# Design review: a nanobody against a Halomonas Mor family protein

The nanobody covered a mostly helical surface of its target, a Mor transcription activator family protein from Halomonas, where leucines and alanines lay among lysines and glutamates. All structures and binding outcomes described here were computed, and none was measured.

Target sequence: MEQSLDEISIADAYLEGVITDDDLLAESGENFGALVVACGEMAARLVDAYGGTRLYVPCRLDPGGQLAQALGEQSAQTLIDLCEREDVGVPRLMSLRRTIRNQKIVALRETGAAPAKLALHFNLTERQIHSIVRQHRIQAKA

Starting binder sequence: QVQLVESGGGLVQAGGSLRLSCAASGSTSGIIAMGWYRQAPGKQRELVAAILPGGSSLYADSVKGRFTLSRDNAKNTVYLQMNSLKPEDTAVYYCNVYQKGAYWGQGTQVTVSS

Predicted complex (target, then binder):
């Protein structure tokens, strides 16, 4: 059950090829965008773990520490190499999360899942489900 | 293009089990949903189970607790474990993958006899 946009993983969508570096960049400022260009996977993991916060980047990786657990050791080391002793503002990417959720809704609806079932799964109304599908059809025709 | 290979259907007695498998191949990046739909004679195709990015699943109410969907992301393969089968589960089961559009398998017959 995916009841809120914060439960939509940016990292999962990125690793599965649902979103790209360009999708991340479109909602990133210049500073976070540089991290996306350097390593999209690490940037996506940052959003999931620290979105909406400012993160102090240490000068050394603690392999058992919170940073390594949140990002994985490789992504955490990459972040340290790029930004040690800096504060990084991590965006939430809520518009992108909404896009990902809506893609899932459209996918299931177009293959035949009932609107009521989708409404319960995504914690939306049936009216919202119909609106999302209608907007997709309008954009597909444009 | 995505190609789907289904397996595991057949004839089984009520109360029995079957495991369906569906492997997606070809251009598989960006798959938004994978799952199973079924169609009995004279009825519309209905969702049985689907799995989404991040691992959340939807099930038809009629199969909850009896059917389990799982995914091997490395192989782009989904498995439908069907336990406690009933005659009303008799249908053609179709694998489905949604990417930029829907891709459907050829269908596999599941027949549950009393």
């Amino acid at each position: 059950m995916e009841q809120s946009l914060d439960e939509i993983s940016i990292a999962d969508a990125y690793l599965e090829g649902v979103i790209t570096d360009d999708d991340l960049l479109a909602e990133s400022g210049e500073n976070f965008g540089a991290l996306v260009v350097a390593c999209g996977e690490m940037a996506a993991r940052l959003v999931d773990a620290y979105g909406g916060t400012r993160l102090y980047v240490p000068c050394r990786l603690d392999p058992g520490g919170q940073l390594a657990q949140a990002l994985g050791e490789q992504s955490a080391q990459t972040l340290i190499d790029l930004c040690e002793r800096e504060d990084v503002g991590v965006p939430r990417l809520m518009s992108l999360r909404r896009t990902i959720r809506n893609q899932k809704i459209v996918a299931l609806r177009e293959t035949g899942a009932a609107p009521a079932k989708l409404a319960l799964h995504f914690n939306l109304t049936e009216r919202q489900i119909h609106s999302i599908v209608r907007q997709h059809r309008i954009q597909a025709k444009a | 293009q995505v190609q789907l290979v289904e397996s595991g259907g057949g004839l089984v007695q009520a109360g029995g089990s079957l495991r369906l498998s569906c492997a997606a191949s070809g251009s598989t990046s960006g798959i938004i949903a994978m799952g199973w739909y079924r169609q009995a004679p004279g009825k519309q195709r209905e969702l049985v189970a689907a799995i989404l990015p991040g691992g959340s699943s939807l099930y038809a109410d009629s199969v909850k607790g009896r059917f389990t969907l799982s995914r091997d992301n490395a192989k782009n393969t989904v498995y439908l474990q069907m336990n406690s089968l009933k005659p009303e589960d008799t249908a053609v089961y179709y694998c489905n993958v949604y990417q930029k559009g829907a891709y459907w398998g050829q269908g596999t017959q599941v027949t549950v006899s009393s």

Residues are numbered sequentially along each chain, without an antibody numbering scheme.

In the starting design, the first running best, CDR1 met target E16, Q103, K104 and A107. CDR2 lay against target E2, K104, L108 and H121, and CDR3 against A107, E110 and T111. From the binder's framework, Y37 and W104 rested on target T111, while D61 and R71 formed salt bridges with target K117 and E16, respectively.

## 1. Y98->F

The Y98->F candidate was predicted to associate with the target far less readily than the running best. In CDR3, Y98 had contacted target A107, E110 and T111 and hydrogen-bonded to E110. Phenylalanine keeps the ring but lacks the hydroxyl, which may therefore have mattered, although the candidate could not be placed reliably on the target.

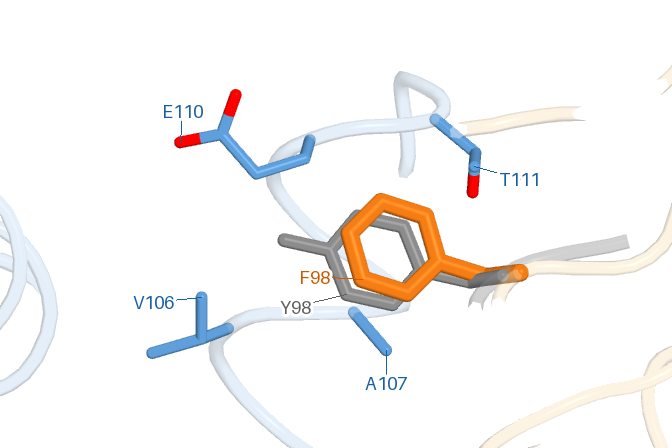
Y98->F, with the old side chain in gray, the new one in orange, and target V106, A107, E110 and T111 in blue. The close-ups each come from a single predicted structure, whose polar contacts are dashed; a bond that most other predictions lack is treated as absent in the text.

## 2. G30->I

Introduced into CDR1, G30->I was a setback for predicted binding. G30 had shared a backbone-to-backbone hydrogen bond with target E16, and the mutant yielded no dependable complex. A branched side chain may have disfavored the loop shape that glycine allowed.

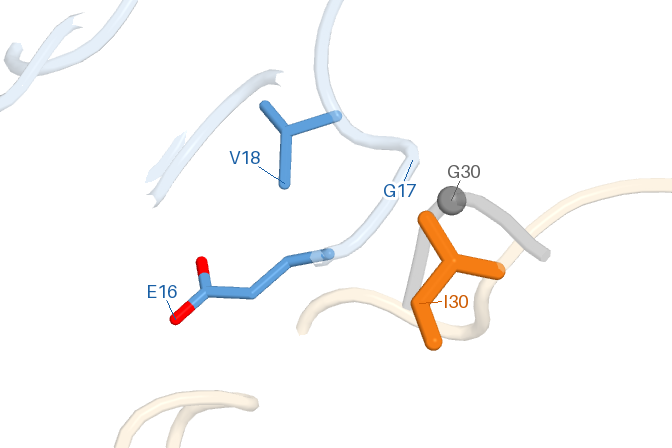
G30->I beside target E16, G17 and V18.

## 3. S57->L

For predicted binding, the CDR2 mutation S57->L was highly beneficial, and this candidate became the running best. Serine and leucine both only grazed target H121, so direct contact did not explain the gain.

Elsewhere, binder L47 gained contact with target A113, and the backbone of binder G54 hydrogen-bonded to target E16. Binder K64 no longer sat near the like charge of target K117, and binder Y98 lost its contact with target T111. The benefit may have come from this resettling of the interface.

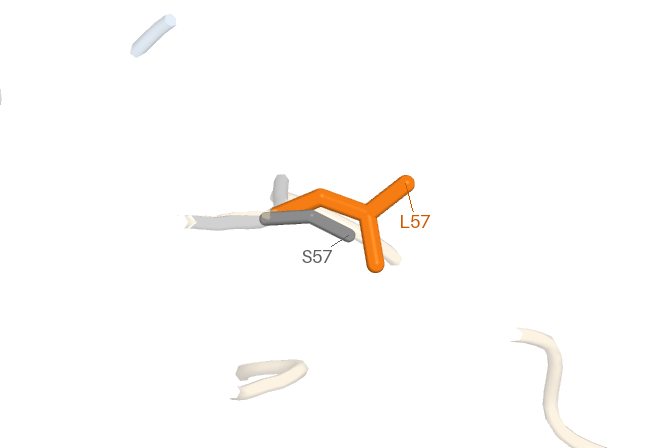
S57->L, with no target residue near enough to be drawn.

## 4. N96->T

When N96->T was made in CDR3, predicted binding went down sharply. N96 had rested against target T111, whereas the mutant had no trustworthy bound arrangement. Threonine is also polar, but it branches next to the backbone, a shape that may have fitted poorly here.

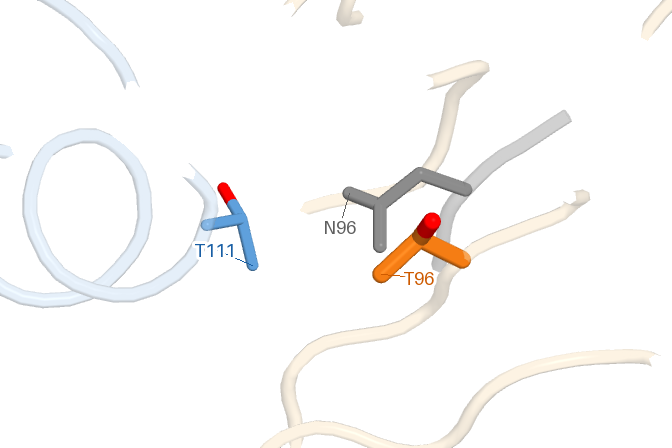
N96->T beside target T111.

## 5. L52->N

With L52->N, the binder was expected to bind far less avidly. In CDR2, L52 had lain against target K104 and L108, and no convincing complex emerged with asparagine. Leucine plausibly suited L108 and the hydrocarbon stem of K104, where a polar amide would give up water for little return.

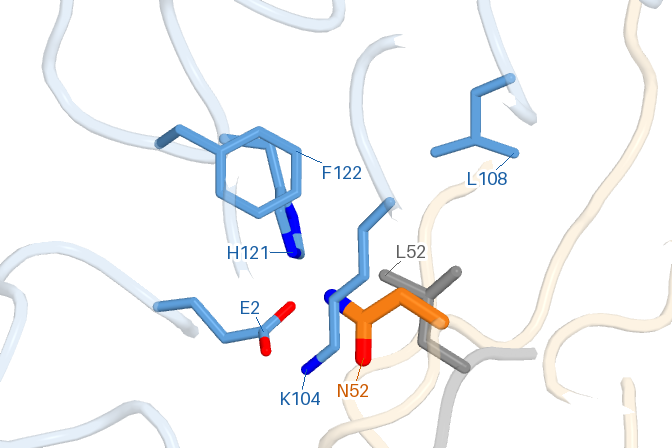
The L52->N variant laid onto the earlier design's pose, with target E2, K104, L108, H121 and F122.

## 6. A102->V

With A102->V in place, the binder fell far short of the running best in predicted binding. This CDR3 alanine had only brushed target T111, yet the valine mutant could not be positioned with confidence. So slight a contact did not explain the loss.

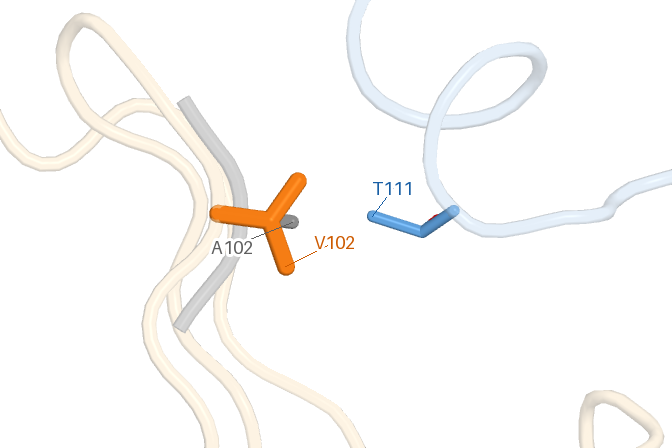
A102->V near target T111.

## 7. P53->V

The P53->V candidate was predicted to associate more readily than the running best and replaced it, carrying S57->L along. In CDR2, P53 had leaned on target K104. Valine kept that contact, with a backbone hydrogen bond to K104, and also reached target E16 and V18. This broader packing probably outweighed the loss of a hydrogen bond between binder S56 and target H121.

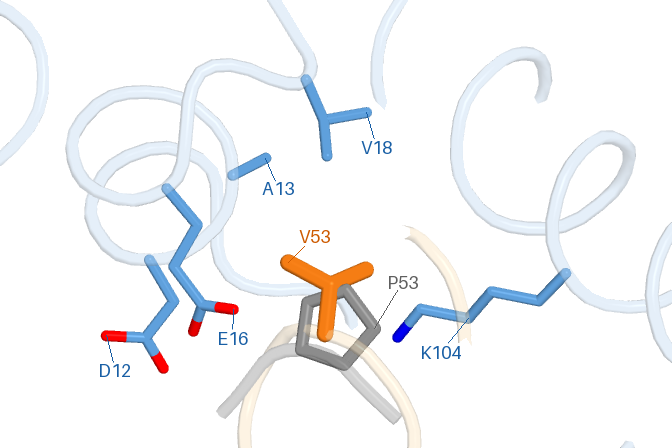
P53->V among target D12, A13, E16, V18 and K104.

## 8. G54->V

Introduced into CDR2, G54->V was a major setback for predicted binding. Glycine had scarcely met target D12 and E16, while valine pressed against I8, S9, D12 and A13 and made a backbone hydrogen bond to K104.

Binder S56 exchanged its packing against target E2 for hydrogen bonds to E2 and H121, and binder L58 traded target L108 for K117. The added bulk may have won its contacts by disturbing the rest of the loop.

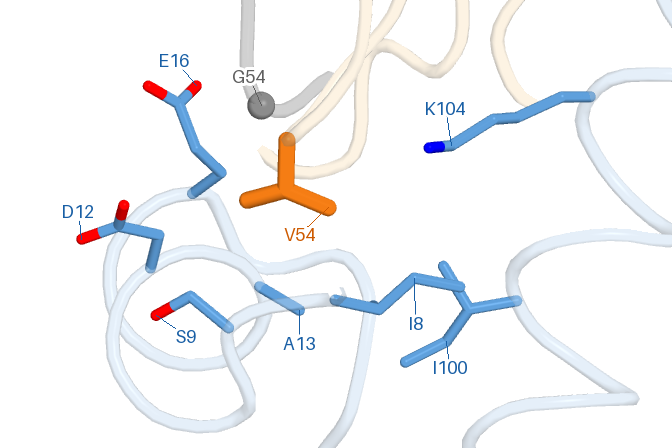
G54->V with target I8, S9, D12, A13, E16 and K104.

## 9. L57->Q

For predicted binding, L57->Q was neutral, and leucine was retained. Glutamine likewise only skimmed target H121, while neighboring binder L58 gained contact with target K117. Since a polar side chain served equally well, the earlier gain over serine was probably not a matter of hydrophobicity alone. Length or backbone preference may have counted more.

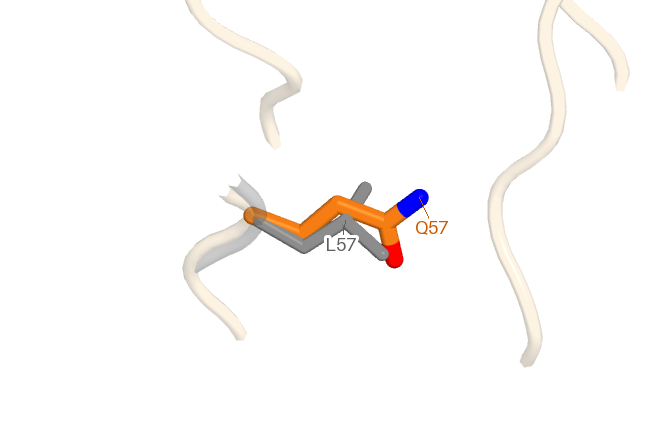
L57->Q, with no target residue within drawing range.

## 10. I32->L

When I32->L was made in CDR1, predicted binding stayed about level, and isoleucine was kept. Both side chains contacted target V18 and Q103, but leucine touched A107 in place of K104. Binder L58 also picked up target K117. This patch appeared to accept either nonpolar shape.

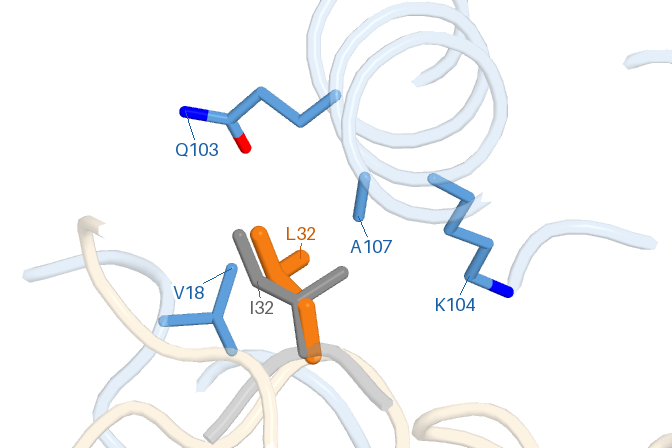
I32->L beside target V18, Q103, K104 and A107.

## 11. N96->W

With N96->W, the binder was expected to bind less avidly. Tryptophan kept the contact with target T111 and added L108. Binder I31 reached target E16, and binder Y37 gained a hydrogen bond to the T111 backbone but lost target G112. Binder S56 also stopped packing against target E2. Accommodating the large ring may have cost more than its contacts returned.

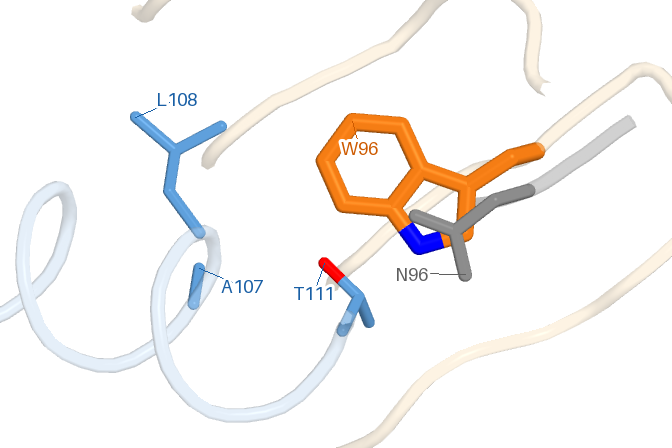
N96->W with target A107, L108 and T111.

## 12. L52->V

With L52->V in place, the binder roughly matched the running best in predicted binding, and the mutation was not carried forward. Valine preserved the contacts with target K104 and L108, and binder S56 gained a hydrogen bond to target H121. Set beside the asparagine result, this suggested that nonpolar character mattered more here than exact size.

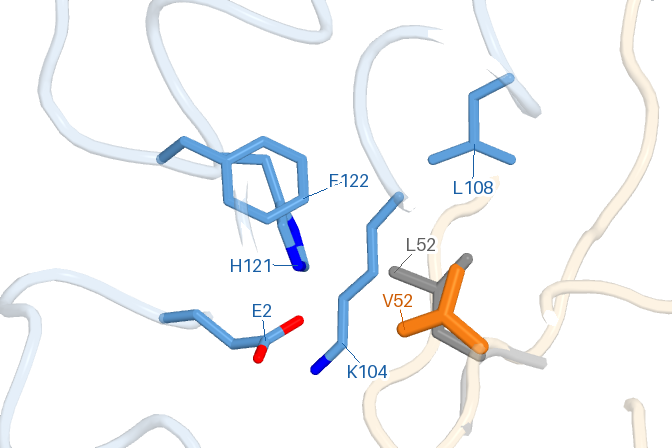
L52->V among target E2, K104, L108, H121 and F122.

## 13. S56->M

The S56->M candidate was predicted to associate far less readily than the running best. In CDR2, serine had sat against target E2 and hydrogen-bonded to it. Methionine instead lay against target Q3, H121 and F122. That packing apparently could not replace a small hydroxyl-bearing residue beside the glutamate.

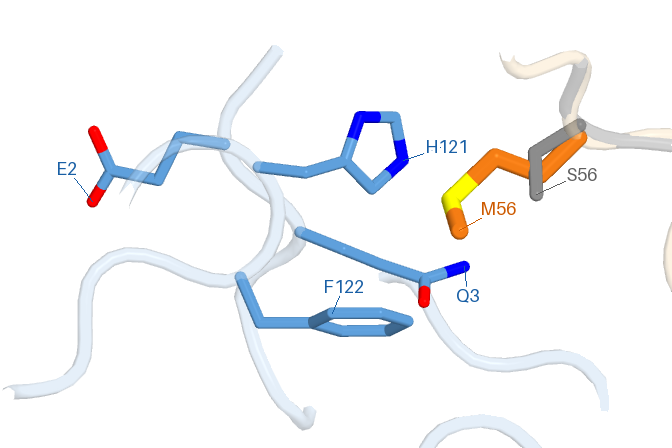
S56->M with target E2, Q3, H121 and F122.

## 14. I32->S

Introduced into CDR1, I32->S was a severe setback for predicted binding. Isoleucine had spanned target V18, Q103 and K104, and the serine mutant gave no reliable binding geometry. Given that leucine was tolerated, serine was probably too small and polar to cover this patch.

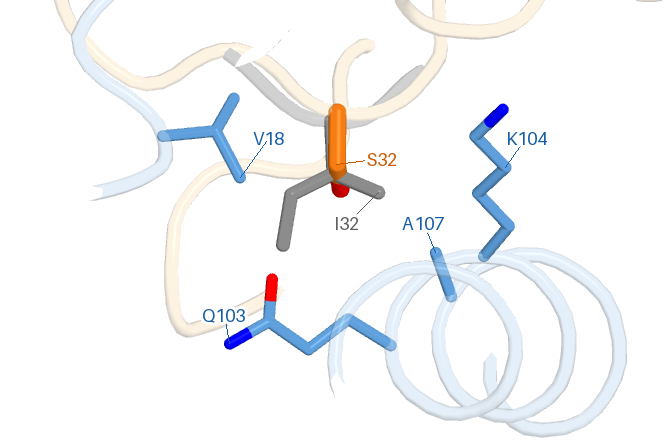
I32->S beside target V18, Q103, K104 and A107.

## 15. G54->H

For predicted binding, G54->H was strongly detrimental. Where glycine had lightly touched target D12 and E16, histidine contacted I8, S9 and K104 and hydrogen-bonded to the S9 backbone. Binder V53 lost both its packing and its hydrogen bond with target K104. Binder S56 lost its packing against target E2, while binder L58 gained target K117. As with valine, a side chain here seemed to displace useful neighboring contacts.

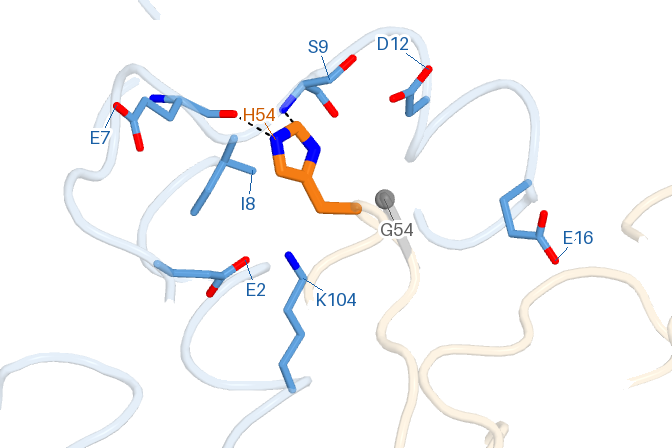
G54->H with target E2, I8, S9, D12, E16 and K104.

## 16. N96->S

When N96->S was made, predicted binding stayed essentially put, and asparagine was retained. Serine made only marginal contact with target T111, and binder Y98 lost its hydrogen bond to target E110. Neither interaction seemed indispensable in this candidate, so that bond alone may not have explained the Y98->F result.

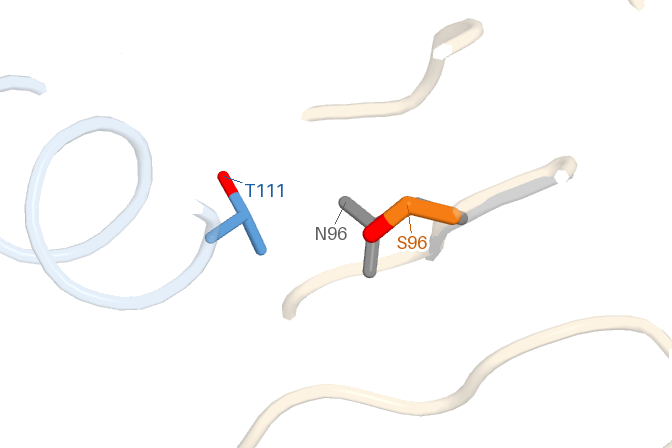
N96->S near target T111.

## 17. N96->A

With N96->A, the binder was expected to bind less avidly. Like serine, alanine hardly reached target T111, and the bond from binder Y98 to target E110 disappeared. The contacts therefore did not separate the two. Taken together, the mutations at this position suggested a preference for a small polar side chain with no branch next to the backbone.

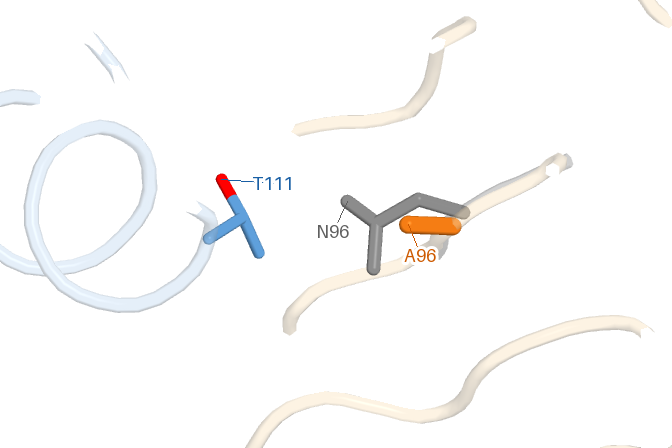
N96->A near target T111.

## The overall best design

The best design carried S57->L and P53->V. It was predicted to bind far better than the starting nanobody, and its interface was modelled with confidence.

Final binder sequence: QVQLVESGGGLVQAGGSLRLSCAASGSTSGIIAMGWYRQAPGKQRELVAAILVGGSLLYADSVKGRFTLSRDNAKNTVYLQMNSLKPEDTAVYYCNVYQKGAYWGQGTQVTVSS

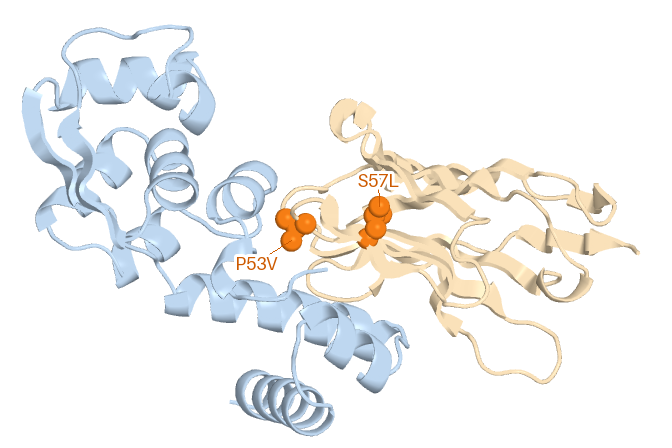
The whole final complex, with the target in pale blue, the binder in pale orange, and the side chains changed by P53->V and S57->L as orange spheres.

## What this target wants

The predictions favored nonpolar cover over target V18, K104 and L108. On the binder, that meant isoleucine or leucine at 32, leucine or valine at 52, and valine at 53. They also favored leucine or glutamine over serine at 57, apparently through an indirect effect.

Around this core, they favored binder S56 beside target E2, binder Y98 against target A107 and E110, and asparagine or serine at binder position 96, near target T111. Binder Y37 and W104 also flanked T111, binder L58 covered target L108 and H121, and binder D61 and R71 supplied the salt bridges, although none of these was tested by mutation.

The predictions argued against small polar residues at binder positions 32 and 52, methionine at 56, phenylalanine at 98, and threonine, tryptophan or alanine at 96. They also favored leaving binder G30, G54 and A102 small: every enlargement tried there weakened predicted binding, even when it added contacts.